The target is a DsbA family protein from Actinomycetota.

Target sequence: MSAERLGSAPLPALRPEDHVRGPADGRLVVVYADFECPFCAAVEVRLRDLPLRIAFRHFPVTTSHPRAMAAACAAEAAHRQGAFWAMHDALFADQGRLDDPHLWARAERLGLDAAAFDADRRSEAVHARVSGDFRTGIRAGVVTTPTLFVDGHRHSGRPSAELWALLA

Starting minibinder: MSKKYKKELKKMKKKLKKLVKYYRKNLDPDDPAYDDYDNVIAISEQLIEDLEIDDDLDEAVKTHLEHVTIIRADFKKKVEEAKRQ

Backbone model:
């Protein structure tokens, strides 16, 4: 078996609803990640320091990570109040504190409407958005987290030294 | 949902369960790629659970099965090489 077969899956196109940050003319990186995955946290910290156009997609691996879905929904709830990336960064900064009281505390620190945050993170619509991202990842050939799509290529797992050199 | 579609989903679920069982039986915690294979197992189990709760799945399960089958072939080769050493 060769990596060529794994790389033959359809590549994800950027969508208007994707969470995007960084310079509009930056190299596009589409990231599928799980808020409980420690490799994802390390990758996200490095990506943030580079002049990249980053699109984030949820890929909660719920059979390994019991709080991954709840964390993803918290990020979407924060998104509804204009704070996706602030919550995204706060979730990865302390992956050991993803229980409901700590999710609430993050919303308060960010100055969010805590009641709206709490209702939204439990809503079917938010859960459906997160699950939709997961399914696009499966269709794109995501088999591990993190997975990065760069220049038409899928990079599964922790990025190689070669990929980091490309992104610099 | 048509009888053909339900039959195909049952077949895919059975294949995913068999692949998960194979990975679990042969996965070596000392393999440098352990975390990657563990992730494949976890994602496959998640899709099996989704199929048990919600039969309204798109082609995502079929795509995942194709990818995991390729990964399994590579993994099987590694297991056989390790046994010869």
């Amino acid at each position: 078996m060769s990596a060529e077969r794994l790389g033959s899956a359809p590549l994800p196109a950027l969508r208007p609803e994707d969470h995007v940050r960084g310079p509009a003319d930056g190299r596009l990186v589409v990231v599928y990640a799980d808020f409980e995955c420690p490799f994802c946290a390390a990758v996200e910290v490095r990506l943030r320091d580079l002049p990249l156009r980053i699109a984030f997609r949820h890929f909660p691996v719920t059979t390994s990570h019991p709080r991954a879905m709840a964390a993803a929904c918290a990020a979407e709830a924060a998104h509804r109040q204009g704070a996706f990336w602030a919550m995204h960064d706060a979730l990865f900064a302390d992956q050991g504190r993803l229980d409901d009281p700590h999710l609430w505390a993050r919303a308060e620190r960010l100055g969010l409407d805590a009641a709206a945050f709490d209702a939204d993170r439990r809503s079917e619509a938010v859960h459906a958005r997160v699950s939709g991202d997961f399914r696009t990842g499966i269709r794109a050939g995501v088999v591990t987290t993190p997975t990065l799509f760069v220049d038409g290529h899928r990079h599964s797992g922790r990025p190689s030294a070669e990929l980091w050199a490309l992104l610099a | 949902m048509s009888k053909k579609y339900k039959k195909e989903l049952k077949k895919m679920k059975k294949k995913l369960k068999k692949l998960v069982k194979y990975y679990r039986k042969n996965l070596d915690p000392d393999d440098p790629a352990y975390d990657d294979y563990d992730n494949v197992i976890a994602i496959s189990e998640q899709l099996i659970e989704d199929l048990e709760i919600d039969d309204d799945l798109d082609e995502a399960v079929k795509t995942h099965l194709e990818h995991v089958t390729i990964i399994r072939a590579d993994f099987k080769k590694k297991v056989e090489e390790a046994k010869r050493q």

All structures and binding changes described here are computed by a model, not measured.

## Mutant 1: A33D

The substitution A33D, in helix 2 of the binder, is predicted to be neutral. Ala33 has no stable contact with the target, and the aspartate only grazes target Met1, apparently too lightly to matter. The starting design remains the parent.

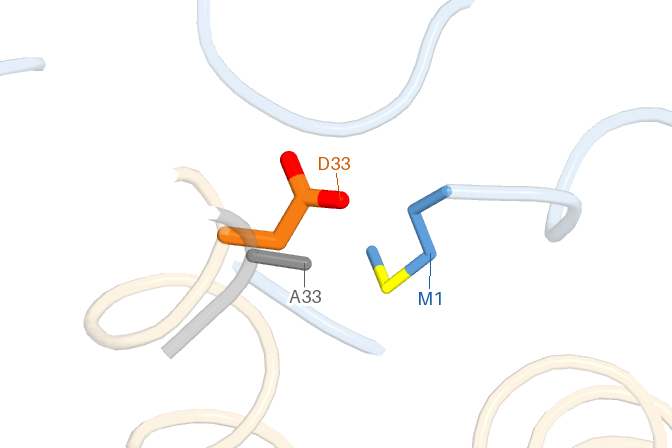
A33D beside target Met1, with the old side chain in gray, the new one in orange and the target in blue. These views use one predicted model apiece and draw its polar contacts as dashes; only those that persist from model to model count as bonds in the text.

## Mutant 2: N39I

Predicted binding is reduced by N39I, also in helix 2. Binder Asn39 rests against target Thr144 and hydrogen-bonds to the backbone of Thr145. Isoleucine keeps the Thr144 contact and reaches target Val61, but its side chain cannot form hydrogen bonds. The added packing seems a poor exchange, and Asn39 stays.

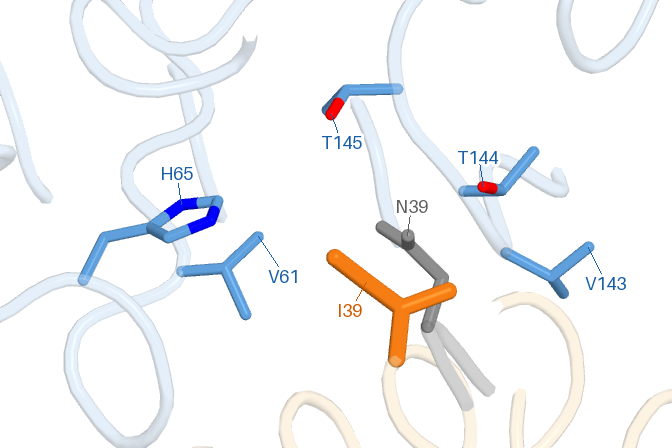
N39I with target Val61, Thr144 and Thr145.

## Mutant 3: Q46S

Q46S is strongly disfavored by the calculation. From helix 2, Gln46 lies against target Val61, Thr62 and Phe134, hydrogen-bonding to the Pro60 backbone and to both backbone and side chain of Thr62. Serine still bonds to target Thr62 and adds the Thr63 backbone, but gives up the packing and the Pro60 bond.

Contacts shift elsewhere too: binder Asp50 gains a salt bridge to target Arg135, while binder Asn39 loses its backbone partner. The site probably needs glutamine's length as well as its polarity, and the parent is kept.

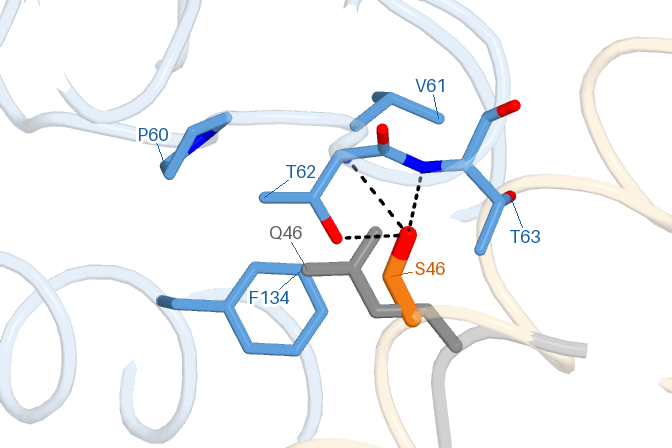
Q46S with target Pro60, Val61, Thr62, Thr63 and Phe134.

## Mutant 4: E49N

With E49N, predicted binding is unchanged. Either side chain at this helix 2 position merely brushes target Thr63, so the charge appears to contribute little. The substitution is not carried forward.

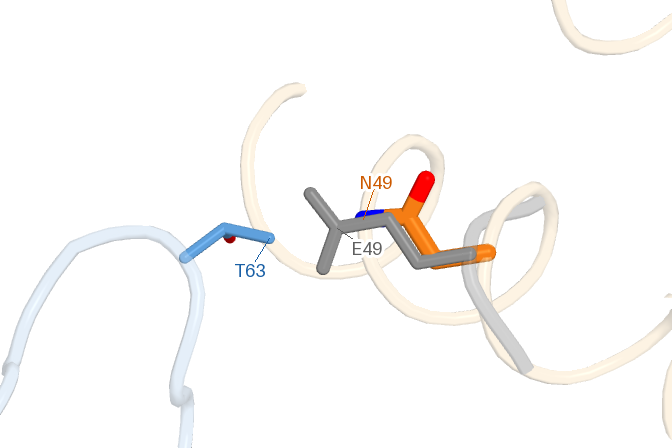
E49N next to target Thr63.

## Mutant 5: L47M

The L47M mutant is expected to be a much weaker binder. Leu47, in helix 2, sits against target Phe134 and Ile138, whereas methionine retains only Ile138. Binder Ile71 also loses target Leu6, and gains elsewhere, including a salt bridge from binder Asp56 to target Arg139, do not compensate. Branched leucine may fit this hydrophobic patch better than a flexible, unbranched chain. Leu47 is retained.

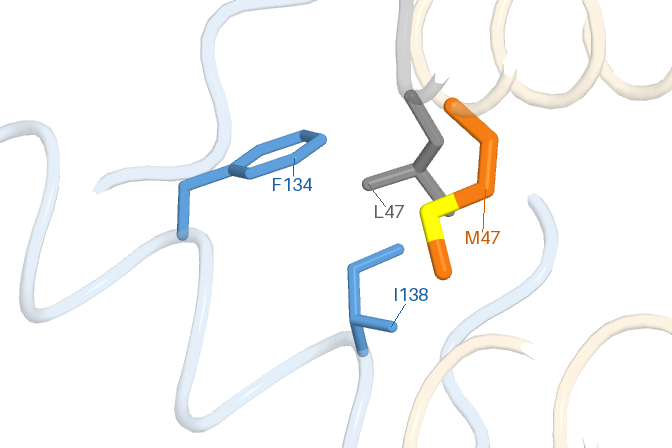
L47M with target Phe134 and Ile138.

## Mutant 6: H64R

In helix 3, H64R is predicted to be damaging. His64 only skims target Ile138, Val142 and Val143. Arginine hydrogen-bonds to the backbones of both valines and presses on Val143, but binder Ile43 exchanges that valine for target Thr144, and binder Leu57 loses target Arg135. The larger residue may make its bonds at the expense of existing packing. The parent stands.

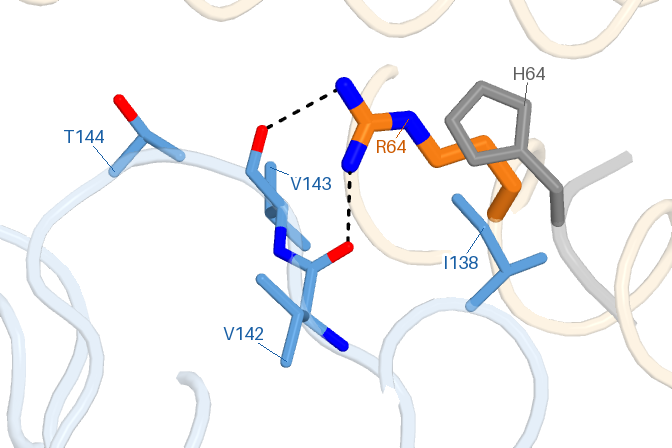
H64R with target Ile138, Val142, Val143 and Thr144.

## Mutant 7: I70L

I70L is predicted to be tolerated. Ile70, in helix 3, contacts target Arg5 and Leu6. Leucine holds neither steadily, and binder Ile71 also parts from Leu6. These contacts seem dispensable here, but with no predicted gain the parent keeps Ile70.

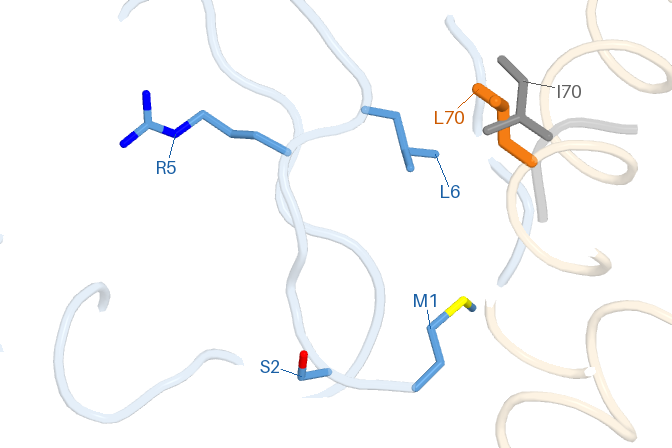
I70L near target Met1, Ser2, Arg5 and Leu6.

## Mutant 8: D58N

Removing a charge from helix 3 with D58N leaves predicted binding unchanged. Neither residue engages the target steadily, and a new contact between binder Gln46 and target Thr63 brings no evident advantage. Asp58 stays.

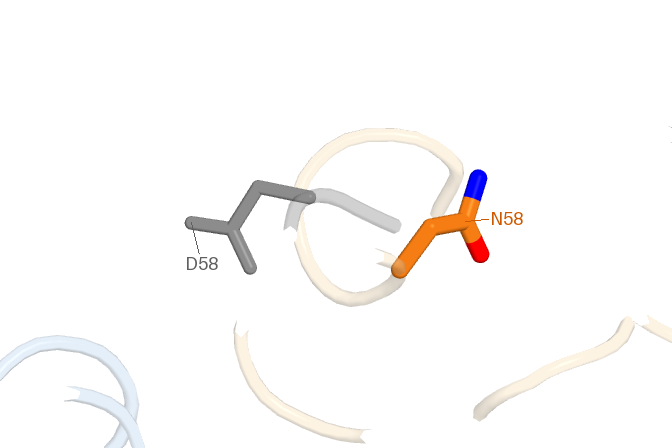
D58N, with the old binder laid onto the new pose and no target residue close enough to draw.

## Mutant 9: A60R

A60R is predicted to be highly deleterious. The methyl group of Ala60, in helix 3, lies against target Ile138. The mutant cannot be placed reliably on the target, so its contacts are unknown. A long, charged side chain plausibly has no room at this hydrophobic spot, and the substitution is discarded.

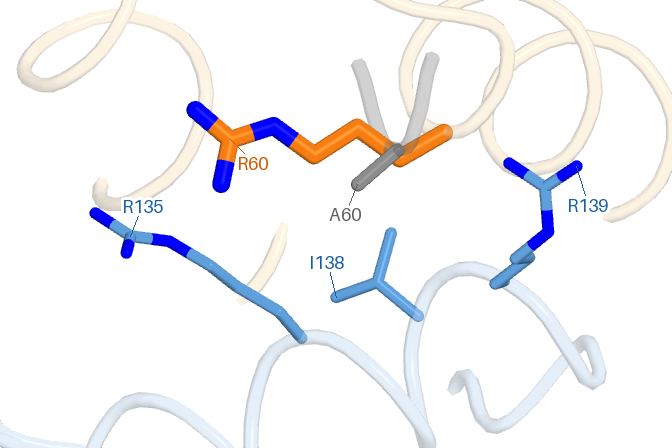
A60R with target Arg135, Ile138 and Arg139.

## Mutant 10: I70E

The calculation disfavors I70E. Glutamate loses the contacts of Ile70 with target Arg5 and Leu6, but so did leucine, without penalty. The cost therefore more likely comes from placing a negative charge where a hydrophobic side chain stood. The parent is unchanged.

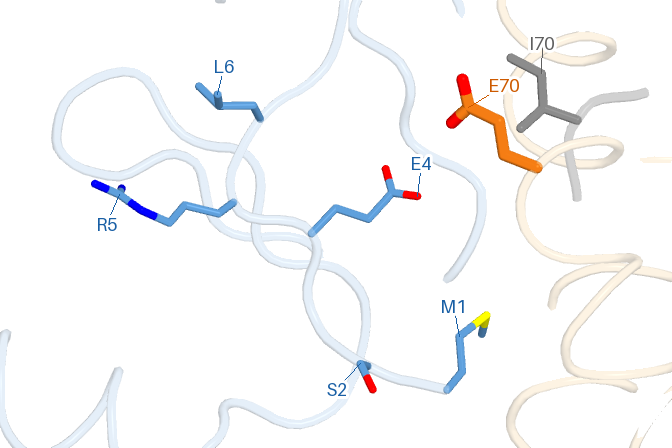
I70E near target Glu4, Arg5 and Leu6.

## Mutant 11: H67N

Predicted binding is improved by H67N. His67, in helix 3, touches target Leu6 and Gly141. Asparagine keeps Leu6, trades Gly141 for Val143 and hydrogen-bonds to the backbone of target Gly7. A compact amide seems well suited to reaching the main chain between these loop segments. This mutant becomes the parent.

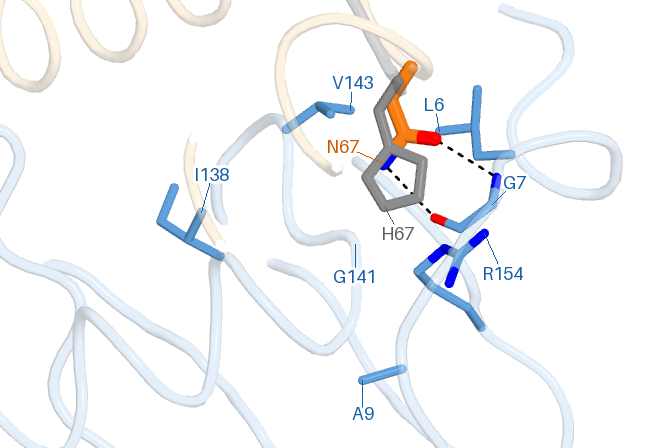
H67N with target Leu6, Gly7, Gly141 and Val143.

## Mutant 12: A33D

On the new parent, A33D is predicted to be neutral. Where alanine has no lasting contact, aspartate now lies against target Met1 and hydrogen-bonds to its backbone. A bond to a potentially mobile chain end may be worth little, and Ala33 is kept.

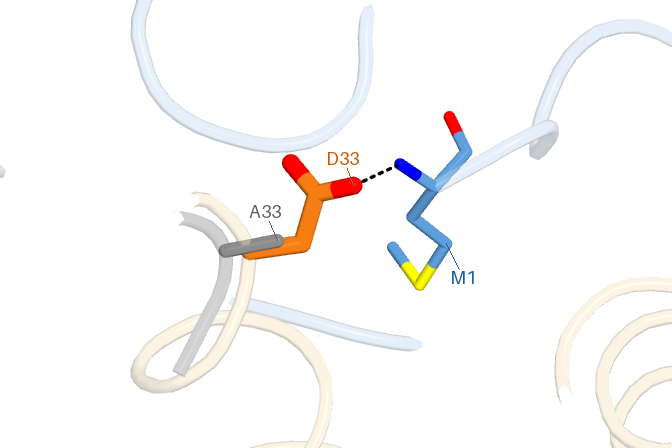
A33D and target Met1.

## Mutant 13: I43W

I43W is expected to give a far weaker binder. Ile43, in helix 2, nestles among target Phe59, Val61 and Val143. No trustworthy complex emerges for the tryptophan mutant, so the explanation is tentative: the indole ring, though hydrophobic, is probably too bulky for this site. Ile43 remains.

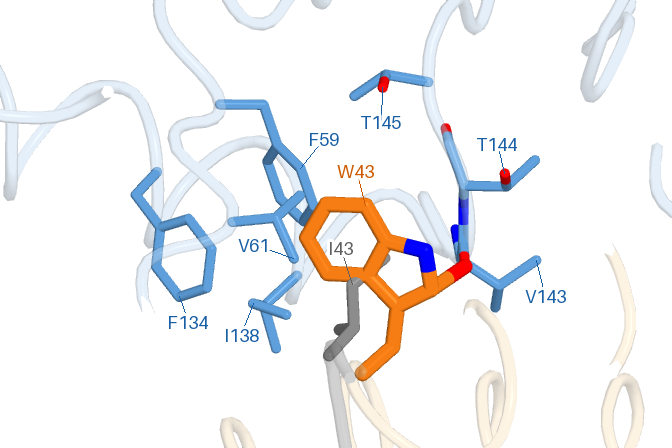
I43W among target Phe59, Val61, Phe134 and Val143.

## Mutant 14: E59D

E59D, in helix 3, is favored by the calculation. It shortens the side chain while preserving the charge. Neither residue makes a steady target contact in this comparison, so the contacts do not explain the gain. Asp59 joins Asn67 in the parent.

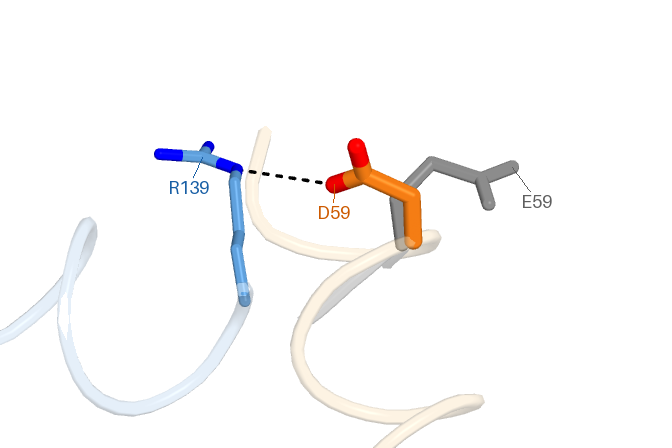
E59D near target Arg139.

## Mutant 15: N67Y

With N67Y, predicted binding is reduced. Tyrosine reaches target Gly141 and Arg154, hydrogen-bonding to the latter, but abandons asparagine's contacts with Leu6, Val143 and the Gly7 backbone. Both histidine and tyrosine fare worse than asparagine, suggesting that a small amide fits here better than a ring. The parent keeps Asn67.

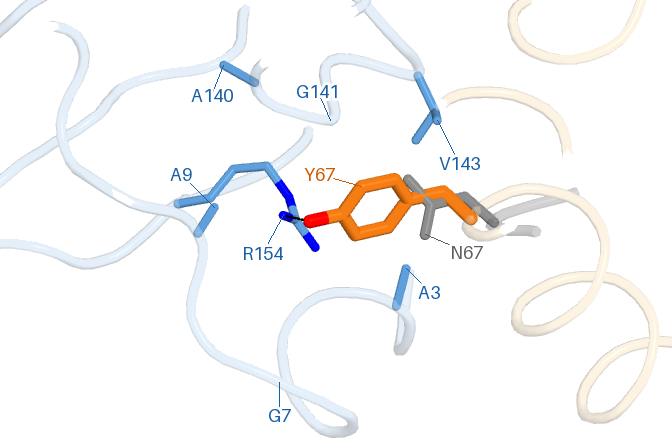
N67Y with target Gly7, Gly141, Val143 and Arg154.

## Mutant 16: D35N

D35N, in helix 2, is predicted to be advantageous. Both residues lean on target Phe39, but in the mutant the neighboring binder Asp36 gains packing and a hydrogen bond with target Thr144. Removing the adjacent negative charge may let Asp36 settle there. The substitution is carried forward.

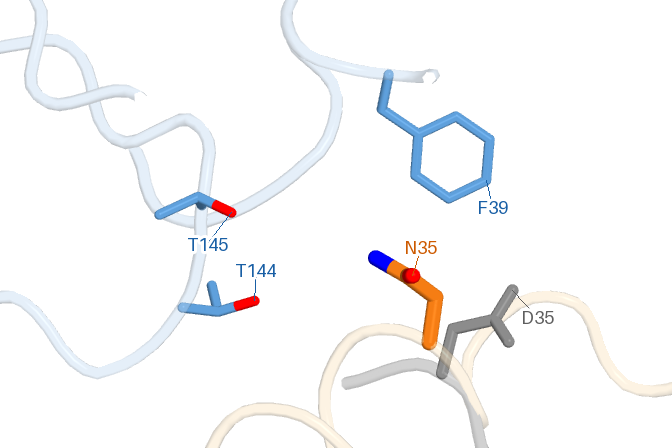
D35N with target Phe39, Thr144 and Thr145.

## Mutant 17: D36N

The same exchange one position along, D36N, is predicted to be severely damaging. Asp36 contacts target Met1 and Thr144 and hydrogen-bonds to the threonine, whereas asparagine scarcely reaches either. Binder Val40 and Glu45 also lose target Val143 and Thr63, respectively. The carboxylate, a stronger hydrogen-bond acceptor than the amide, may help seat helix 2. Asp36 is retained.

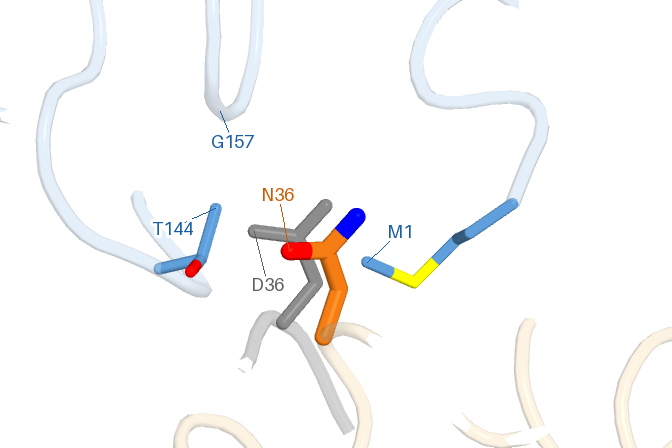
D36N with target Met1, Thr144 and Gly157.

## Mutant 18: N39I

Made on the current parent, N39I is strongly disfavored by the calculation. Asn39 now hydrogen-bonds to target Thr144, which isoleucine can only rest against. Binder Asp36 also loses its hold on Thr144, and binder Asn35 leaves target Phe39. These polar residues seem to support one another, which could explain why the penalty is larger than before. The substitution is rejected.

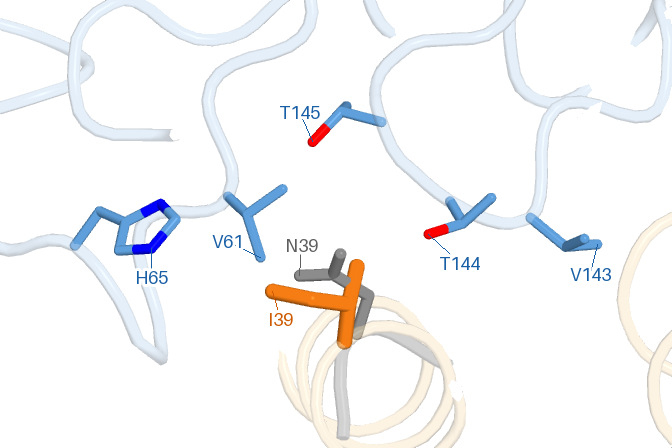
N39I with target Val61, Val143, Thr144 and Thr145.

## The final design

The best design carries D35N, E59D and H67N, and is expected to be a much stronger binder than the starting sequence. In its model, Asp59 forms a salt bridge with target Arg139, a possible reason for the benefit of E59D, although it was not seen when that substitution was made.

Final sequence: MSKKYKKELKKMKKKLKKLVKYYRKNLDPDDPAYNDYDNVIAISEQLIEDLEIDDDLDDAVKTHLENVTIIRADFKKKVEEAKRQ

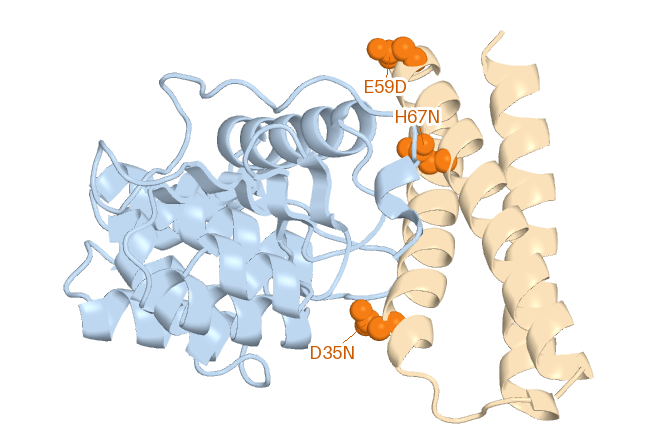
The final complex, with the target in pale blue, the binder in pale orange and the substituted side chains as orange spheres.

## What the target wants

The predictions favor closely fitted aliphatic side chains on the binder: Ile43 against target Phe59, Val61 and Val143, with Leu47 and a small Ala60 against target Ile138. Around them, they favor polar groups that reach the target's loops. Binder Gln46 supplies a long amide for Pro60 and Thr62, Asn67 a short one for the Gly7 backbone, and Asp36 and Asn39 a carboxylate and an amide for Thr144. Asparagine is preferred to aspartate at binder position 35, and aspartate to glutamate at 59.

The calculation argues against extra bulk at binder positions 43, 60 and 64, rings at 67, methionine at 47, a shortened side chain at 46, isoleucine at 39, loss of charge at 36 and a negative charge at 70. Positions 33, 49 and 58 tolerate the substitutions tried. A new hydrogen bond alone does not ensure better predicted binding, particularly when existing packing is lost with it.